# A nanobody on the helical face of a PqqD family protein

The surface this nanobody covers is a largely helical face of a PqqD family protein from Nocardioides, where nonpolar side chains lie beside acidic ones. The binding effects described here come from predicted structures, and neither structures nor outcomes have been measured.

Target sequence, possibly one domain of the protein: MTALARRTSVLHVGDAARVVLLDLDDAAHPPRILTGPAAEIWAAVDGRRSLADVTQEVAEAFGAPVDEVADDVSAFVATLLREGLLQEVA

Starting nanobody: QVQLVESGGGLVQPGRSLRLSCAASGYPLSVFLTAWYRQAPGKQRELVASIAFGGRTNYADSVKGRFTISRDNGKNTVYLQMNSLKPEDTAVYYCNVDNGRYWGQGTQVTVSS

Structure prediction before any mutation:
Amino acid sequence: MTALARRTSVLHVGDAARVVLLDLDDAAHPPRILTGPAAEIWAAVDGRRSLADVTQEVAEAFGAPVDEVADDVSAFVATLLREGLLQEVA
Amino acid sequence: QVQLVESGGGLVQPGRSLRLSCAASGYPLSVFLTAWYRQAPGKQRELVASIAFGGRTNYADSVKGRFTISRDNGKNTVYLQMNSLKPEDTAVYYCNVDNGRYWGQGTQVTVSS
Repeated sequence: MTALARRTSVLHVGDAARVVLLDLDDAAHPPRILTGPAAEIWAAVDGRRSLADVTQEVAEAFGAPVDEVADDVSAFVATLLREGLLQEVA
Repeated sequence: QVQLVESGGGLVQPGRSLRLSCAASGYPLSVFLTAWYRQAPGKQRELVASIAFGGRTNYADSVKGRFTISRDNGKNTVYLQMNSLKPEDTAVYYCNVDNGRYWGQGTQVTVSS
């Protein structure tokens, strides 16, 4: 089971409504501001949840069936992994 | 920074179809409310269609049954399929992301015989 974790070089301030991210290893990028579904997804990543578990948490937060949001959550998580803001852990 | 590139506009005869595309870079559209607006000369910009997180759609009454909004997360692109076009659909069509936060430059659609 692969879990998702926030990368430790990424400072974050906020909550599931609004979070500001700053990647200390990528000083060229401005801080990122996540709101709405993006902030909920970030808040659901705790180093122990798989993508499926994160999707379940986000679906519950939005009162939506898991299968309605799964593709959208997966696409955003893939972006955060590609940008080095999240990492997979065993 | 979100960059939005619209395409697919043109001149068409009434009753024909066009497909507009809005390709985004920098941010995944999956987590934003994305919408098409249009503005005809001398009129205010009006909402045409929107697609939200989870894929739920909304349409202006004037286009229901003729227009379809969709999103391809793999291509990070939102589409507007416009069927049975009428002269009153003539306008500049704008892609909008995040409730007015990001706008494309617009693509002209002209429906005329």

Residues are numbered sequentially along each chain, without an antibody numbering scheme. Each mutant is made from, and compared with, the working design, meaning the best one so far.

## The nonpolar patch under CDR1 and CDR2

The binder's Val31, in CDR1, rests against target Pro37, Ala38 and Phe76. What happens when V31A shortens it?

Prediction: The mutant ranks far worse and cannot be placed reliably on the target. Valine's two methyl groups probably fill space that alanine leaves empty.

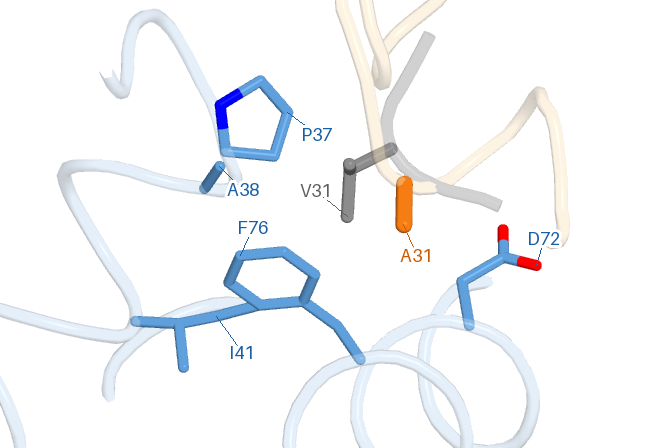
V31A near target Pro37, Ala38 and Phe76, with the old side chain gray, the new one orange and target residues blue. These views use one predicted model apiece and draw its polar contacts as dashes; the text counts only contacts that most of the models share.

In CDR2, Phe53 nestles among target Pro37, Val58, Phe62, Val69, Asp72 and Val73, while the Gly54 backbone hydrogen-bonds to target Asp72. How does F53W/G54R fare?

Prediction: This is a far poorer predicted binder, with no dependable binding position. Tryptophan may be too large for the pocket, or arginine may disturb a backbone shape that glycine permits.

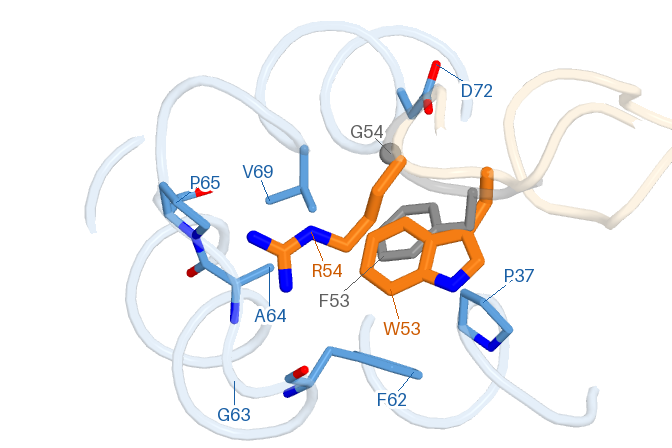
F53W/G54R laid onto the earlier pose, near target Pro37, Phe62, Val69 and Asp72.

A52H/F53E gives that pocket residue a charge and enlarges CDR2's Ala52, which only grazes target Asp72. What follows?

Prediction: The modelled interface deteriorates sharply, and no clear arrangement emerges. Burying glutamate among nonpolar groups and beside an aspartate should be costly, though histidine may share the blame.

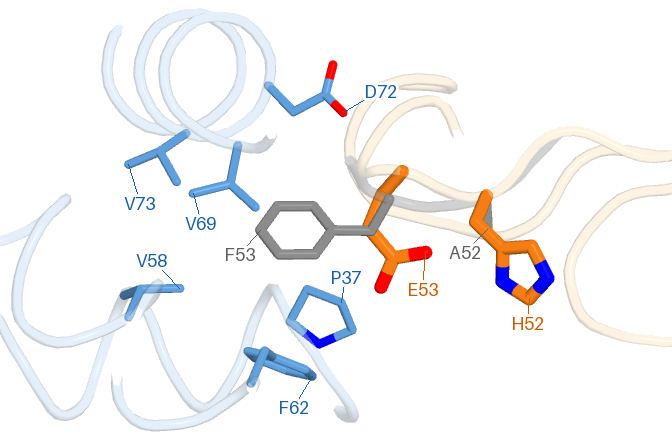
A52H/F53E laid onto the earlier pose, near target Pro37, Phe62, Val69 and Asp72.

V31I/F53L keeps both positions hydrophobic, lengthening the valine by target Ala38 and Phe76 and replacing the ring by target Phe62 and Val69. How do these conservative mutations compare?

Prediction: They rank far worse, leaving the binder's placement uncertain. Hydrophobicity alone seems insufficient, and shape probably matters at one or both positions.

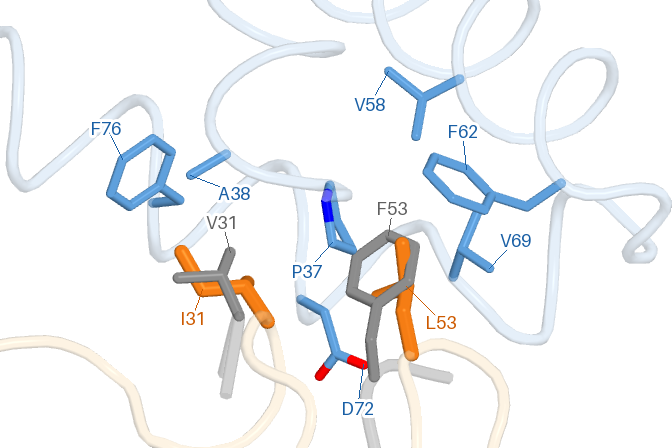
V31I/F53L near target Pro37, Ala38, Phe62, Val69 and Phe76.

Ser30 in CDR1 lies against target Asp72 and hydrogen-bonds to its backbone, and Gly54 bonds to the same residue. What does S30T/G54D do?

Prediction: The result is a far poorer predicted binder without a trustworthy docked structure. The new aspartate may be repelled by target Asp72, although threonine's branching could also interfere.

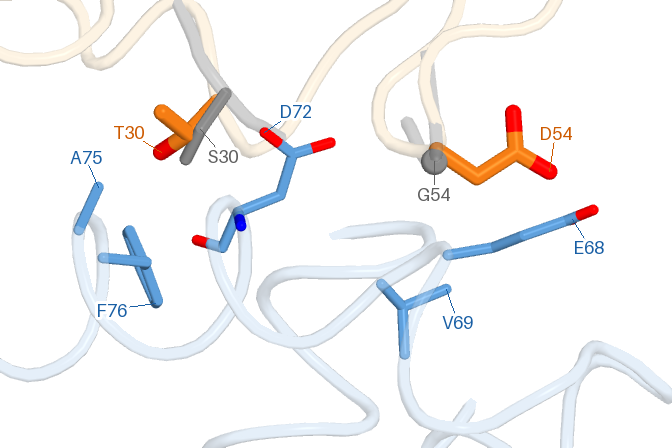
S30T/G54D laid onto the earlier pose, near target Glu68, Asp72 and Phe76.

Pro28 in CDR1 leans on target Phe76 and Thr79, and Val31 also touches that phenylalanine. What comes of P28A/V31L?

Prediction: The modelled interface deteriorates greatly, and the binder finds no convincing position. Losing proline may loosen the loop, or leucine may fit valine's niche badly.

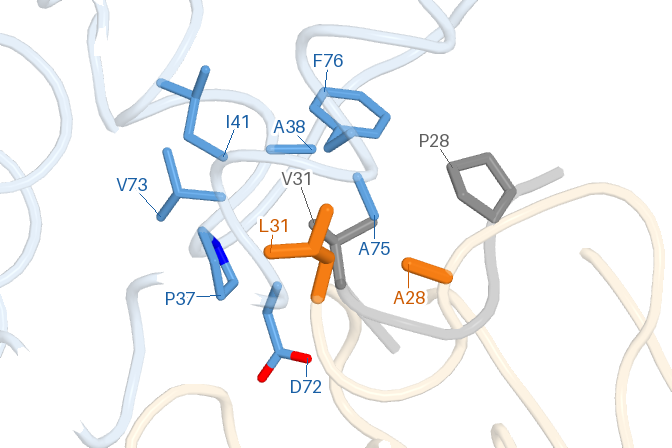
P28A/V31L near target Pro37, Ala38, Ala75 and Phe76.

G26N/F53Y changes a CDR1 glycine that just brushes target Glu83 and adds a hydroxyl to the ring in the pocket. Where does it rank?

Prediction: It ranks far worse, with no reliable complex to inspect. The hydroxyl may lack room or a partner, but this pair cannot separate its effect from the asparagine's.

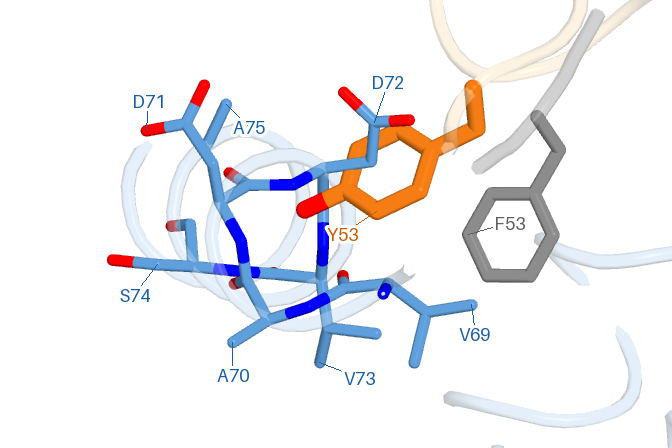
F53Y laid onto the earlier pose, near target Val69, Asp72 and Val73.

## The rim around target Glu68 and Asp72

S30M/A52R replaces the serine bonded to target Asp72's backbone and the alanine that skims the same residue. What do these longer side chains do?

Prediction: The modelled interface improves, and this mutant becomes the working design. Met30 gives up the hydrogen bond but lies along target Asp72, Ala75 and Phe76. Arg52 forms a salt bridge with target Glu68, and Phe53 now also reaches target Ile41. Broader nonpolar contact and charge pairing are both plausible causes, since neither mutation is tried alone.

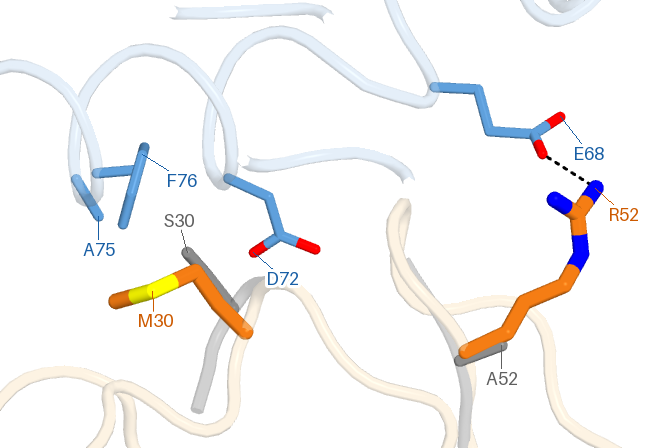
S30M/A52R near target Glu68, Asp72, Ala75 and Phe76.

Asn58 in CDR2 has no lasting contact with the target. What is the effect of N58D?

Prediction: The mutant ranks about the same and is not kept. Asp58 also stays clear of the target, probably too far away for its charge to matter.

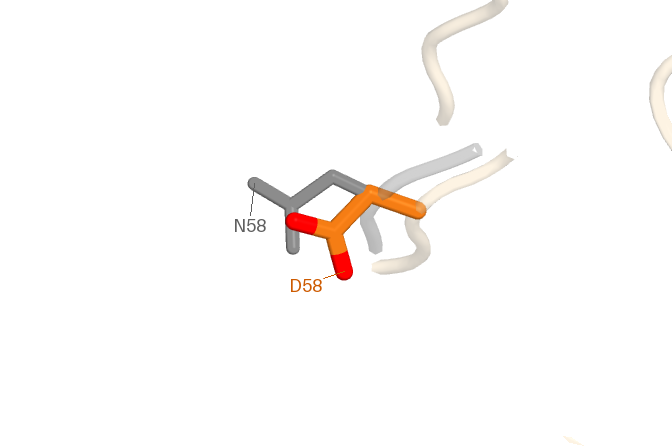
N58D, with no target residue close enough to draw.

Gly55 in CDR2 makes only glancing contact with target Asp72. How does G55Q change things?

Prediction: It yields a better predicted binder and joins S30M/A52R in the working design. Gln55 hydrogen-bonds to target Asp72 through its backbone, so the new side chain may help indirectly by settling the loop. Arg52 loses its bridge to target Glu68, suggesting that this bridge is dispensable.

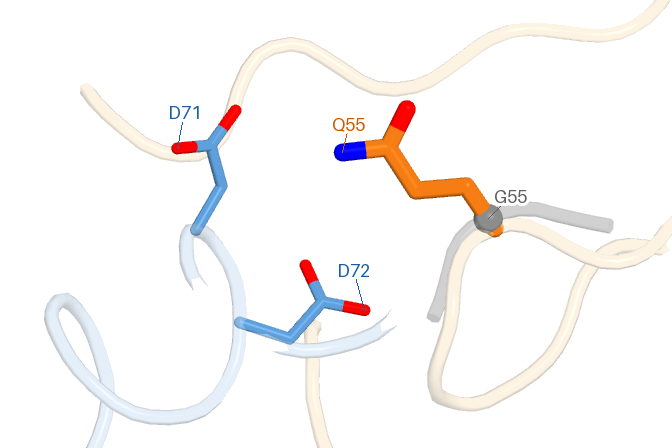
G55Q near target Asp71 and Asp72.

Arg56 in CDR2 lies against target Glu68 and forms a salt bridge with it, while Phe53 occupies the pocket. What happens with F53I/R56G?

Prediction: The mutant ranks far worse, and its position on the target is unresolved. It removes an aromatic ring and a charge pair together, and either loss could be responsible.

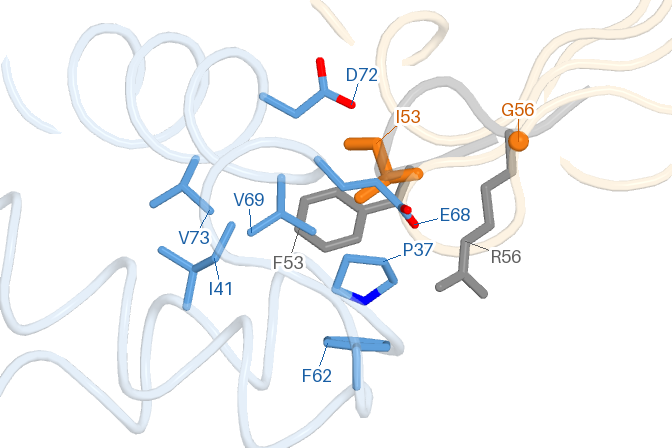
F53I/R56G laid onto the earlier pose, near target Pro37, Phe62, Glu68 and Val69.

## The margins of CDR1 and CDR3

Phe32 in CDR1 follows Val31 but makes no persistent target contact. What does F32N do?

Prediction: The modelled interface deteriorates, so the mutant is set aside. The binder shifts, and Asn32 hydrogen-bonds to target Thr35 and the backbones of Thr35 and Ala38. The binder's Val2 touches target Ile33, Gly26 makes a backbone hydrogen bond to it, and Tyr27 bonds to target Thr35. Meanwhile Met30 and framework Asn73 both lose target Asp72. The new contacts apparently do not make up for those lost.

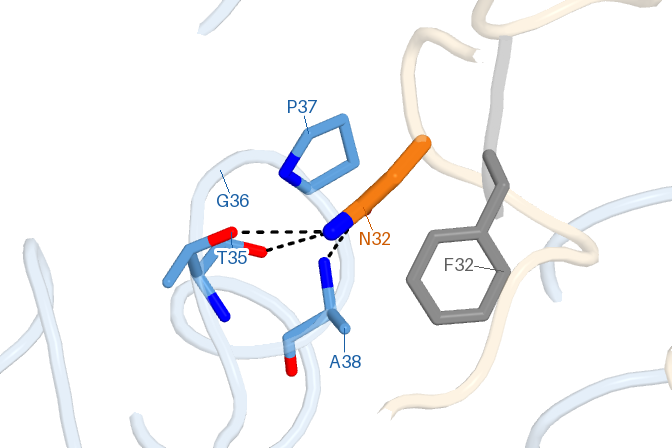
F32N near target Thr35, Gly36, Pro37 and Ala38.

F32N/R101Q pairs the same mutation with one at Arg101 in CDR3, which, like Phe32, has no steady partner on the target. How does the combination fare?

Prediction: It ranks better, and both mutations enter the working design. Neither Asn32 nor Gln101 holds a target contact, so the contacts do not explain the gain. R101Q evidently changes the outcome when Asn32 is present, but its effect alone is unknown.

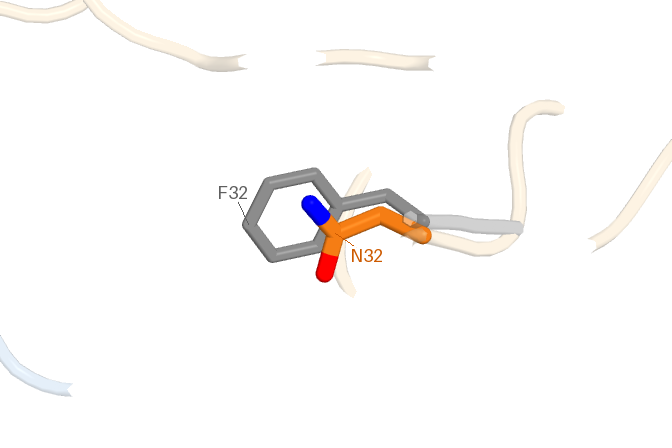
F32N, with no target residue close enough to draw.

## The pocket and its flanks

Met30 lies along target Asp72, Ala75 and Phe76, and Arg56 pairs with target Glu68. What follows from M30R/R56Y?

Prediction: This is a far poorer predicted binder whose placement cannot be trusted. Tyrosine cannot form the salt bridge, and arginine may suit the surface of target Ala75 and Phe76 poorly, despite the nearby acid.

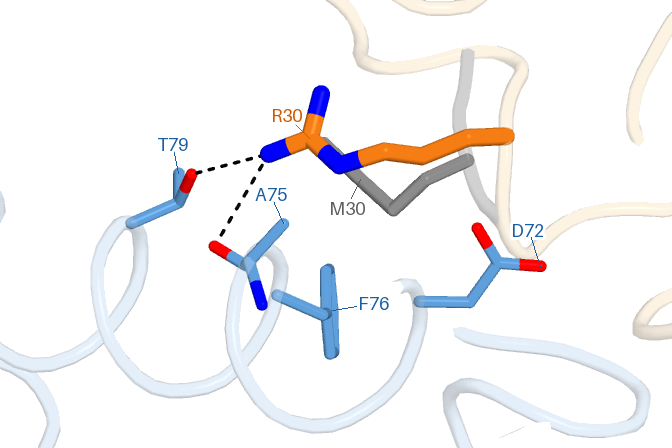
M30R near target Asp72, Ala75, Phe76 and Thr79.

Phe53 still contacts target Pro37, Val58, Phe62, Val69, Asp72 and Val73. What does F53Y do by itself?

Prediction: The modelled interface deteriorates severely, with no credible binding position. Here the hydroxyl is the only change, suggesting that the pocket cannot accommodate the extra bulk or polarity.

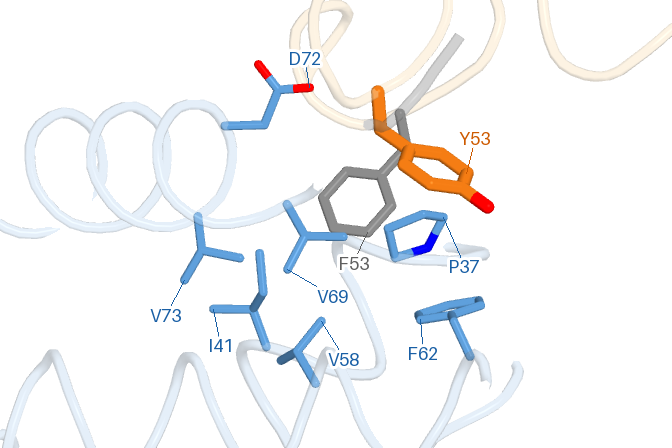
F53Y near target Pro37, Val58, Phe62, Val69 and Val73.

And how does F53L alone, a nonpolar replacement for the same ring, compare?

Prediction: It ranks far worse. Leu53 keeps target Pro37, Phe62 and Val69 but loses Val58, Asp72 and Val73. The binder shifts, bringing Tyr27 into a hydrogen bond with target Thr35, Pro28 against target Leu34 and Val31 against target Ile41, while Met30 and Asn73 leave target Asp72. Leucine probably fills too little of the pocket to hold the original orientation.

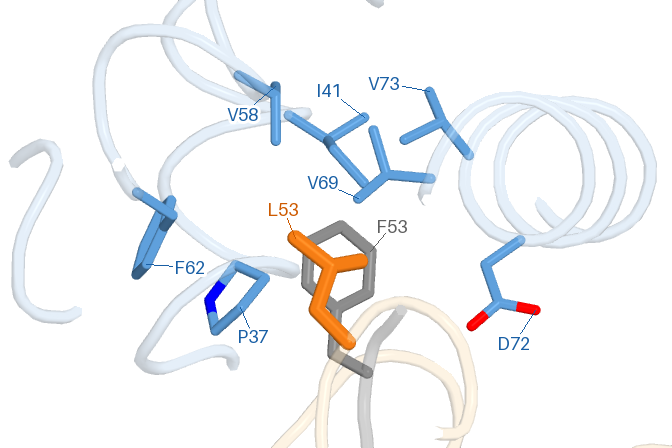
F53L near target Pro37, Val58, Phe62, Val69 and Val73.

## The interface as a whole

The best design carries S30M/F32N/A52R/G55Q/R101Q. It is a far better predicted binder than the starting nanobody, although confidence in its modelled interface is only moderate.

Final sequence: QVQLVESGGGLVQPGRSLRLSCAASGYPLMVNLTAWYRQAPGKQRELVASIRFGQRTNYADSVKGRFTISRDNGKNTVYLQMNSLKPEDTAVYYCNVDNGQYWGQGTQVTVSS

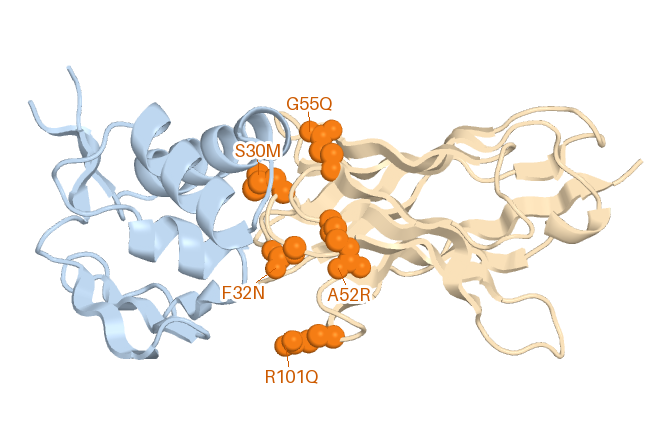
The final complex, with the target pale blue, the binder pale orange and side chains that differ from the start as orange spheres.

The predictions favor phenylalanine at binder position 53, in the pocket lined by target Pro37, Val58, Phe62, Val69 and Val73. They also favor Val31 against target Pro37, Ala38 and Phe76. Single mutations support both choices. Pro28 and Met30 add nonpolar cover over target Phe76, though their individual contributions are untested.

At the acidic rim, the favored design surrounds target Asp72 with hydrogen bonds from the Gly54 and Gln55 backbones and framework Asn73, plus a salt bridge from framework Arg71. A positive side chain at binder position 56 pairs with target Glu68.

The predictions argue against replacing Phe53 or shrinking Val31, and more tentatively against enlarging Val31, replacing Gly54 or Arg56, or placing acids near target Asp72. They also disfavor shifts that gain contacts around target Thr35 at the expense of those with Asp72.